Researcher: The target is a YjgF/Yer057p/UK114 family protein from Penicillium.

Target sequence: MSSKLVSHGIRFCNHAGEAGQGVADLFGLSNAVIVPSSSDRVIVGGNIGLRSDGTVPSTLEEECDQAFKNIEASLQAAGLSNDALQMVYKVTSYQYQDAPEIFDTLNTVARRYFGATKPGWTAVVVKKLLHPDAHVEVEVEAFIPKSKL

Starting minibinder: GDDKEERKERKERFLKWIVKKMKRNLKEKADDGDADEDDLKKLRKVFKRFLRFLIRQFKVFSNKEDLQLFLALLN

This is the structural model for those sequences.
Amino acid sequence: MSSKLVSHGIRFCNHAGEAGQGVADLFGLSNAVIVPSSSDRVIVGGNIGLRSDGTVPSTLEEECDQAFKNIEASLQAAGLSNDALQMVYKVTSYQYQDAPEIFDTLNTVARRYFGATKPGWTAVVVKKLLHPDAHVEVEVEAFIPKSKL
Amino acid sequence: GDDKEERKERKERFLKWIVKKMKRNLKEKADDGDADEDDLKKLRKVFKRFLRFLIRQFKVFSNKEDLQLFLALLN
């Protein structure tokens, strides 16, 4: 199954070098993404797994899931449909600790939302996030399909 | 000193994590009803190339036998 973004002219590219295709396959990402110049883009700033009551879930999986739900809500506020996260072509993620399971969980949860899309993805470890209970923070870019109606 | 040993331990933990993740991806590919043997073979080959590259860059193994044993974890 191919990414829905391909039907909109977005292309996903990986170089043949030792760190290209291997990284792409291992992490479900692309080395480069070509976005048509005529498309509208939405930039969603960093979201943590903050619930409406101001708490962060106690498990890492729930926290990551909540972060993507918050991003989805942001994309929907910008006019995208219910499958808004499938329009994401670029991800930047920040994690609090140098612990592999944090990125593993984020990456696994993300695959449930991105469908077949393998976005460009940069992930880094930071000293701390502004919310003391947050382990991850995620920002994205997404393609906005042009309205016909 | 201690910083040098800590960096070596981080490199070793990173490589172990990478191998674990590669094994997980290979298992998922093998369990995928739409994937064929050629697809799995290609993915294993790509992973071995990438792992070999990382090991060289990190200089974690000092001899060929240890390197080959580590790469065999992907078989």

Modeller: All structures and effects discussed here come from computation, with no experimental measurement behind them.

Researcher: In the binder's first helix, Trp17 rests against target Phe27, Pro100, Phe103 and Asp104, and hydrogen-bonds to that aspartate. What does W17M do?

Modeller: It is computed to be favorable, so this mutant becomes the parent for further substitutions. Met17 keeps Phe27, Pro100 and Asp104, while binder Arg13 gains a salt bridge to target Glu101 and binder Lys21 reaches target Asn107 and Thr108. A slimmer side chain may let its neighbors settle closer.

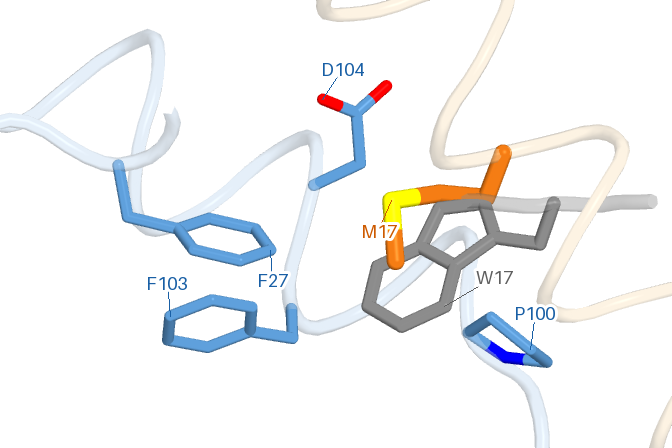
W17M, with the old side chain gray, the new one orange, and target Phe27, Pro100, Phe103 and Asp104 blue. Here and below, any dashes link polar atoms that lie close in one sampled model; the text goes by what most predictions agree on, which may be fewer bonds.

Researcher: Binder Lys20 only grazes target Asp104. What about K20R?

Modeller: Predicted binding is much the same, and the parent stays. Arg20 merely brushes target Glu101, suggesting a peripheral position.

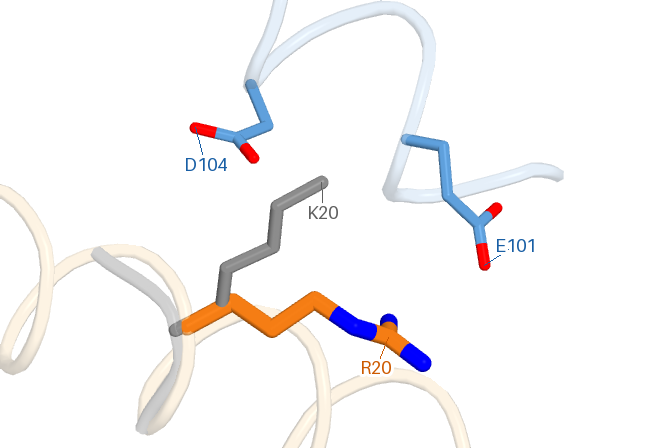
K20R beside target Glu101 and Asp104.

Researcher: Binder Arg24 forms a salt bridge with target Asp104 and a hydrogen bond with Thr108. How does R24A fare?

Modeller: It is computed to be neutral and is not kept. Ala24 has no lasting target contact, but binder Lys20 takes up a bridge to Asp104, which may compensate.

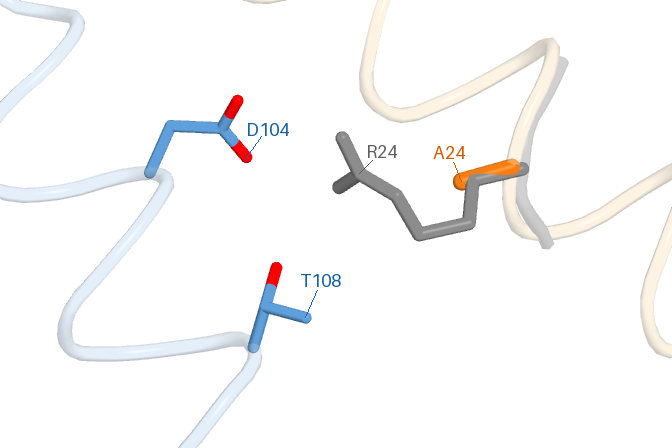
R24A with target Asp104 and Thr108.

Researcher: Binder Glu28 skims target Arg111, while Phe50, in the binder's second helix, meets target Glu18, Val23 and Leu26. And E28Y with F50M?

Modeller: The prediction hardly moves, so neither is adopted. Tyr28 leans on Arg111, and Met50 covers the old patch plus target Gly22. Methionine seems a workable hydrophobic replacement, though the two effects could offset each other.

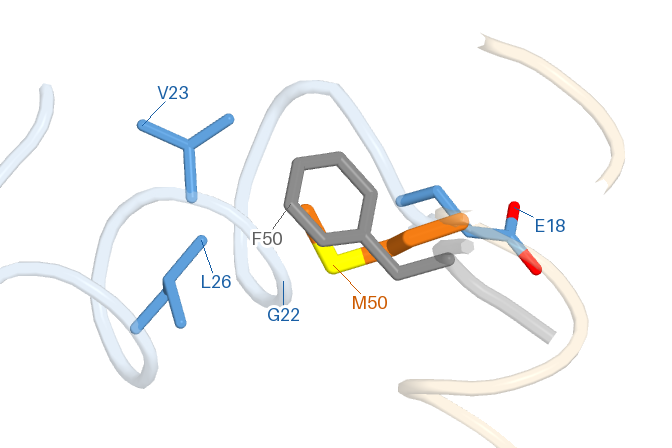
F50M against target Glu18, Gly22, Val23 and Leu26.

Researcher: Binder Arg10, in the first helix, pairs with target Asp98. What if R10H accompanies F50R at that Val23 and Leu26 patch?

Modeller: This mutant is a poorer predicted binder and is dropped. Its placement on the target is too uncertain to describe contacts. Either losing a salt bridge or putting charge on a nonpolar surface could be responsible.

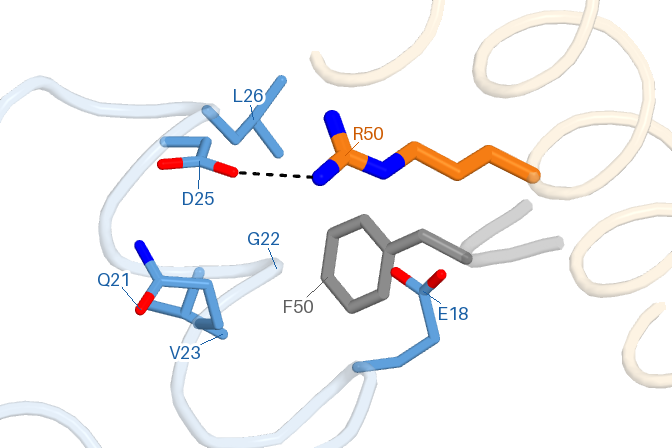
F50R near target Glu18, Val23, Asp25 and Leu26.

Researcher: What about E28Q alone, at the binder's glancing contact with target Arg111?

Modeller: It makes little computed difference, and the parent stands. Gln28 holds no steady contact, so the glutamate's charge probably contributes little here.

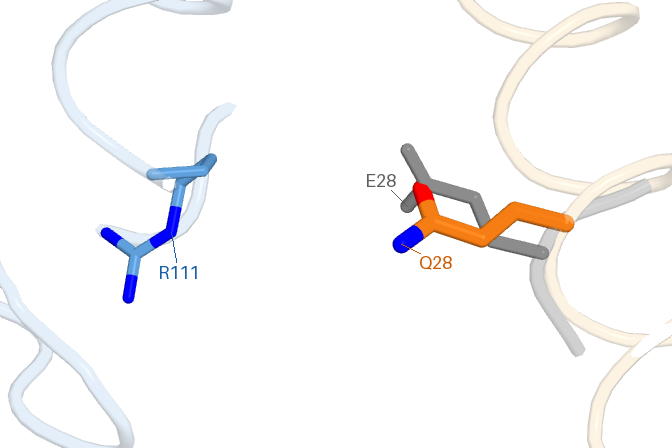
E28Q beside target Arg111.

Researcher: Binder Arg13 lies over target Ala99 and Pro100 and bridges to Glu101, next to the Arg10 bridge with Asp98. What comes of R10H with R13K?

Modeller: The pair is computed to be unfavorable and is discarded. No reliable bound arrangement emerges. The shorter side chains may reach these acidic residues less well. Both mutants containing R10H suffer, but neither isolates it.

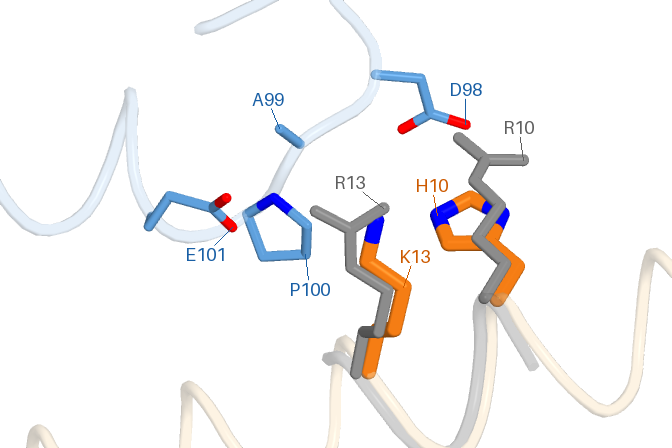
R13K and R10H with target Asp98, Ala99, Pro100 and Glu101.

Researcher: Binder Met22, in the first helix, touches target Leu26, and binder Val46, in the second, has no stable partner. How do M22A and V46K do?

Modeller: They give a far better predicted binder, which becomes the parent. Lys46 forms a salt bridge with target Asp25, Ala22 scarcely reaches Leu26, and binder Phe50 and Phe53 gain target Gly22 and Ala19, respectively. The new charge pair is a plausible cause, although the room freed by alanine may also help.

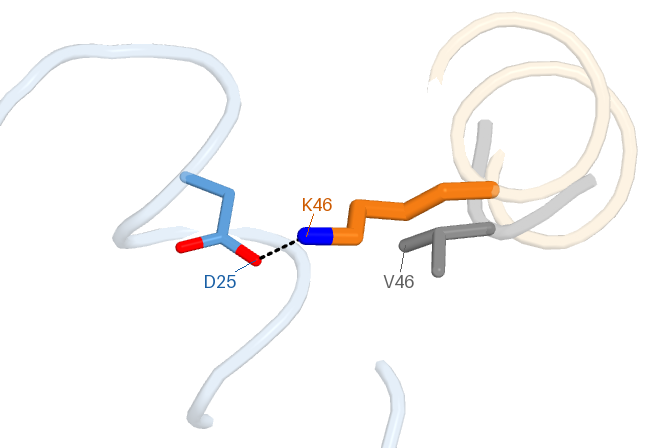
V46K beside target Asp25.

Researcher: In the binder's first helix, Phe14 contacts target Pro100, and Asn25 hydrogen-bonds to target Arg111 and the Leu26 backbone. What of F14W with N25K?

Modeller: Predicted binding stays level, so both are left behind. Trp14 keeps Pro100 and Lys25 keeps the backbone bond, which may matter more than the links to Arg111 lost from binder positions 25 and 28.

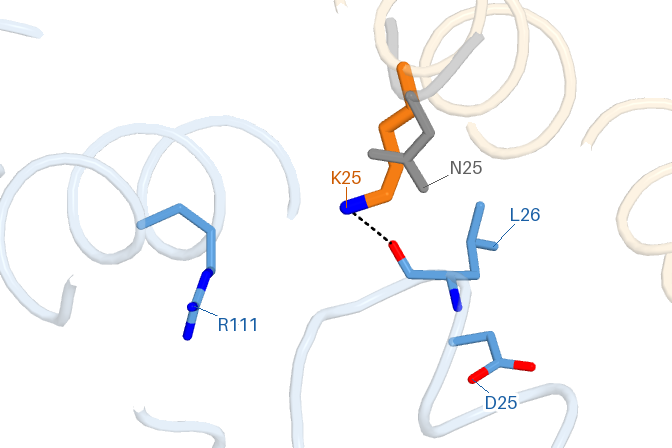
N25K with target Asp25, Leu26 and Arg111.

Researcher: Binder Lys21 lies along target Leu26 and Phe27, bridges to Asp104, and hydrogen-bonds to Asn107 and Thr108, close to the like-charged Arg111. What does K21Q do?

Modeller: The substitution is computed to be unfavorable, so lysine stays. Gln21 retains Leu26 and Phe27 and hydrogen-bonds to Asp104 and Arg111, but the salt bridge goes, as does binder Arg13's bridge to target Glu101. Glutamine may give up the charge without offering enough hydrophobic surface in return.

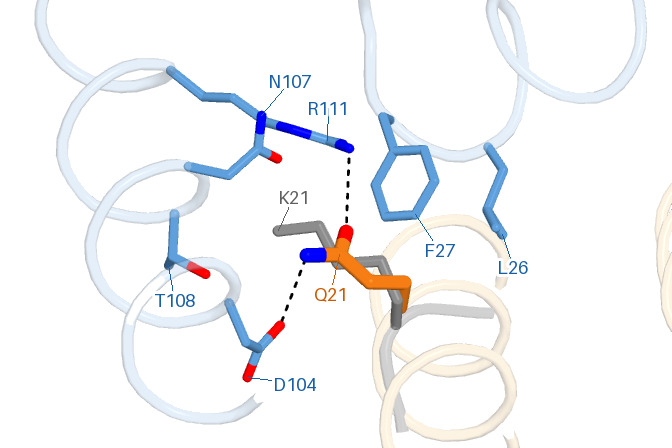
K21Q among target Leu26, Phe27, Asp104 and Arg111.

Researcher: Binder Phe50 now covers target Glu18, Gly22, Val23 and Leu26. And F50E?

Modeller: That is a far poorer predicted binder, and it is set aside. Glu50 loses Val23 and Leu26 and sits near target Glu18 and Asp25. Charge repulsion probably compounds the loss of hydrophobic contact.

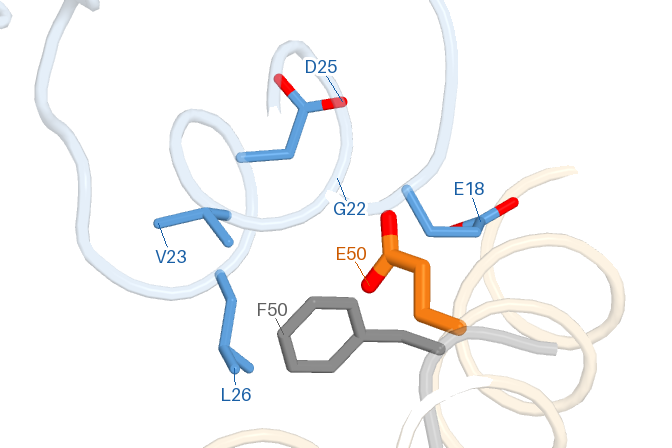
F50E with target Glu18, Gly22, Val23, Asp25 and Leu26.

Researcher: How does F50L fare on the same patch?

Modeller: It is computed to be about equal to the parent, which is retained. Leu50 still reaches target Glu18, Val23 and Leu26, suggesting that hydrophobic bulk matters more than an aromatic ring.

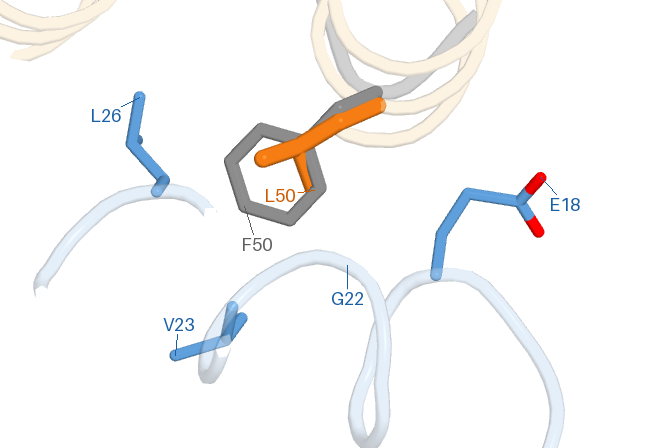
F50L against target Glu18, Gly22, Val23 and Leu26.

Researcher: Back at binder Lys21, between target Phe27 and Asp104, what about K21M?

Modeller: Predicted binding is essentially unchanged, and so is the parent. Met21 nestles against target Phe27, Phe103 and Asp104. Nonpolar contact apparently makes up for the lost salt bridge in a way that glutamine's polar amide cannot.

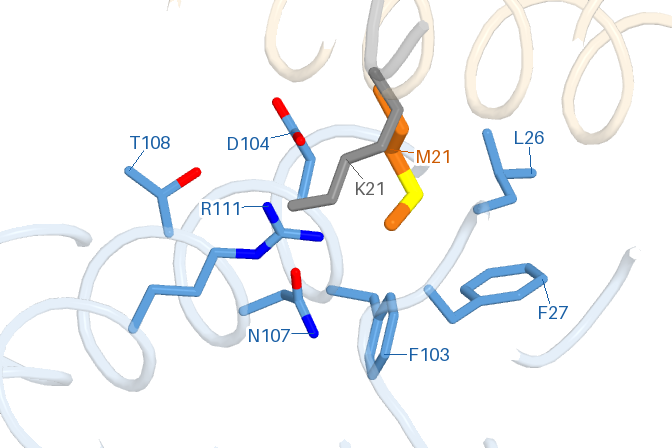
K21M among target Leu26, Phe27, Phe103 and Asp104.

Researcher: And R24K, where the binder's arginine engages target Asp104 and Thr108?

Modeller: The computed effect is neutral, so arginine remains. Lys24 preserves both the salt bridge and the hydrogen bond. Since alanine is tolerated too, this position looks permissive.

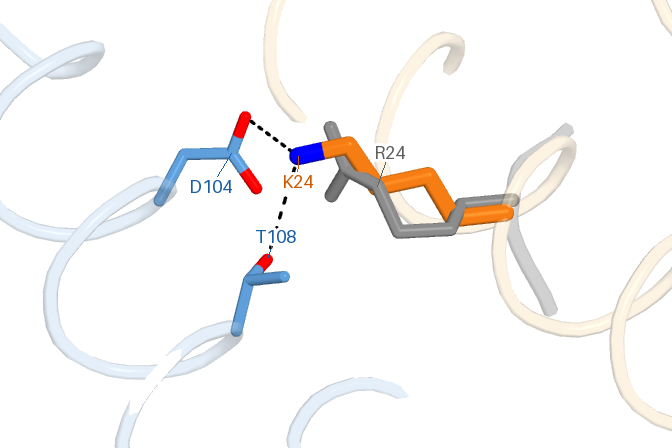
R24K with target Asp104 and Thr108.

Researcher: Binder Ile18 touches target Leu26 and Phe27 from the first helix, and binder Phe47 touches Leu26 from the second. What do I18V and F47H give?

Modeller: A better predicted binder, and both pass into the parent. Val18 keeps only Leu26, while His47 meets target Asp25 and Leu26. Binder Lys46 lies less closely against Asp25 but retains its bridge. A polar ring may suit this acidic edge, though neither substitution can be credited alone.

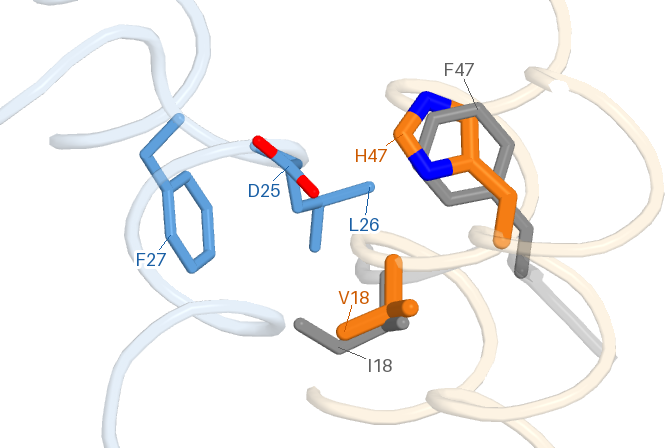
F47H and I18V near target Asp25, Leu26 and Phe27.

Researcher: Binder Arg10 still pairs with target Asp98, and binder Met17 contacts target Phe27, Pro100 and Asp104. What about R10N with M17I?

Modeller: Together they are computed to be unfavorable, and neither is kept. Asn10 hardly reaches Asp98, and Ile17 loses Asp104. The missing salt bridge, isoleucine's shorter branched shape, or both could explain it.

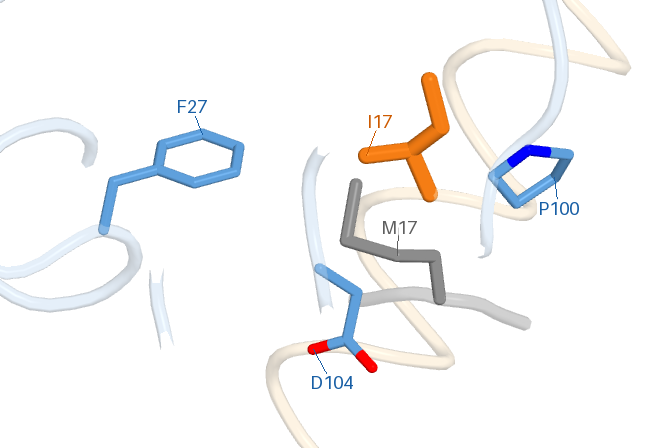
M17I with target Phe27, Pro100 and Asp104.

Researcher: Leu67, in the binder's third helix, makes no persistent target contact. What does L67A do?

Modeller: This mutant is a better predicted binder and takes over as parent. Ala67 does not engage the target either, so the contacts leave the gain unexplained.

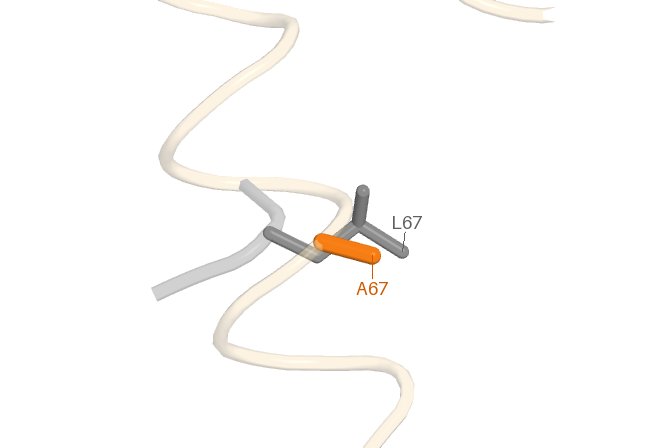
L67A, with no target residue close enough to draw.

Researcher: Binder Asp3, early in the first helix, also lacks a steady partner. And D3T?

Modeller: It is computed to be neutral and is not carried forward. Thr3 likewise stays off the interface.

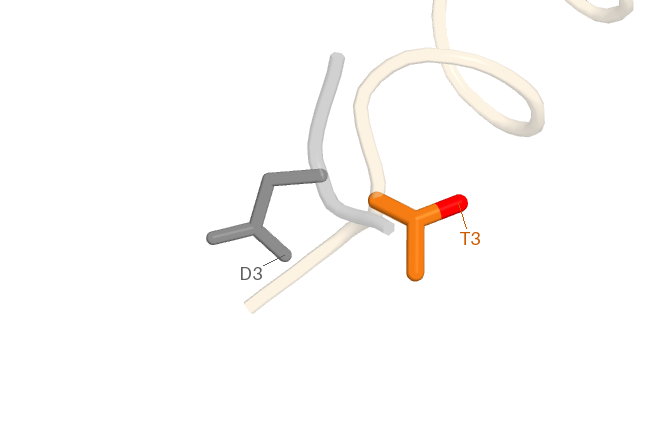
D3T, with no target residue within drawing range.

Researcher: Binder Phe14 now just brushes target Phe27 and Pro100. How does F14W do alone?

Modeller: Predicted binding is about the same, so phenylalanine stays. Trp14 rests more fully on both residues, but that extra contact appears to add little.

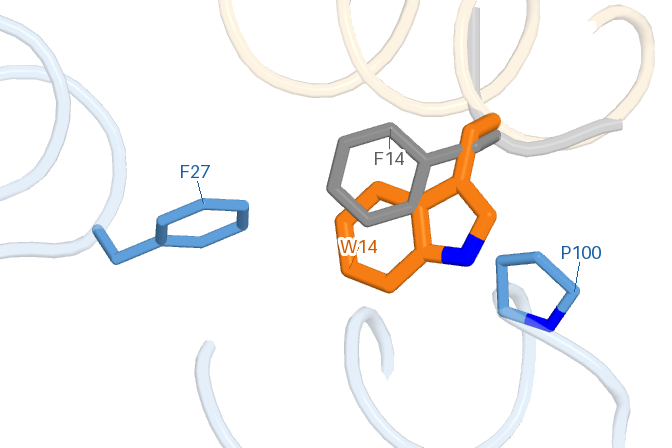
F14W beside target Phe27 and Pro100.

Researcher: Which design comes out best overall?

Modeller: The one carrying W17M, I18V, M22A, V46K, F47H and L67A. It is a far better predicted binder than the starting design, with a confidently modelled interface.

Final sequence: GDDKEERKERKERFLKMVVKKAKRNLKEKADDGDADEDDLKKLRKKHKRFLRFLIRQFKVFSNKEDAQLFLALLN

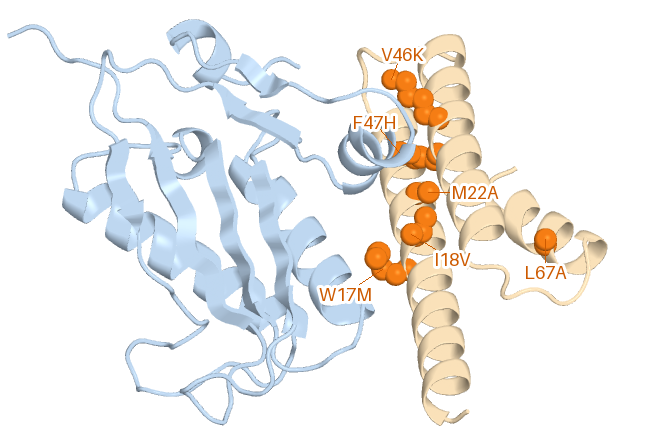
The final complex, with the target pale blue, the binder pale orange and the substituted side chains as orange spheres.

Researcher: What does this target want from a binder?

Modeller: The predictions favor two helices that cover target Val23, Leu26, Phe27 and Pro100 with nonpolar groups and meet the surrounding acids with positive charges. On the binder, that means a hydrophobic residue at 50, such as phenylalanine or leucine, methionine over tryptophan at 17, and lysine or methionine at 21. Around them, binder Arg10, Arg13, Lys21, Lys46 and Arg49 pair with target Asp98, Glu101, Asp104, Asp25 and Glu18, respectively. Lys46 with Ala22, and His47 with Val18, are supported only as pairs, while Ala67 helps without touching the target. Binder positions 14, 20, 24 and 28 tolerate the changes tried.

The predictions disfavor glutamate at binder position 50 most strongly, and also glutamine at 21. Arginine at 50 and replacing Arg10 look risky too, though that evidence comes only from double mutants.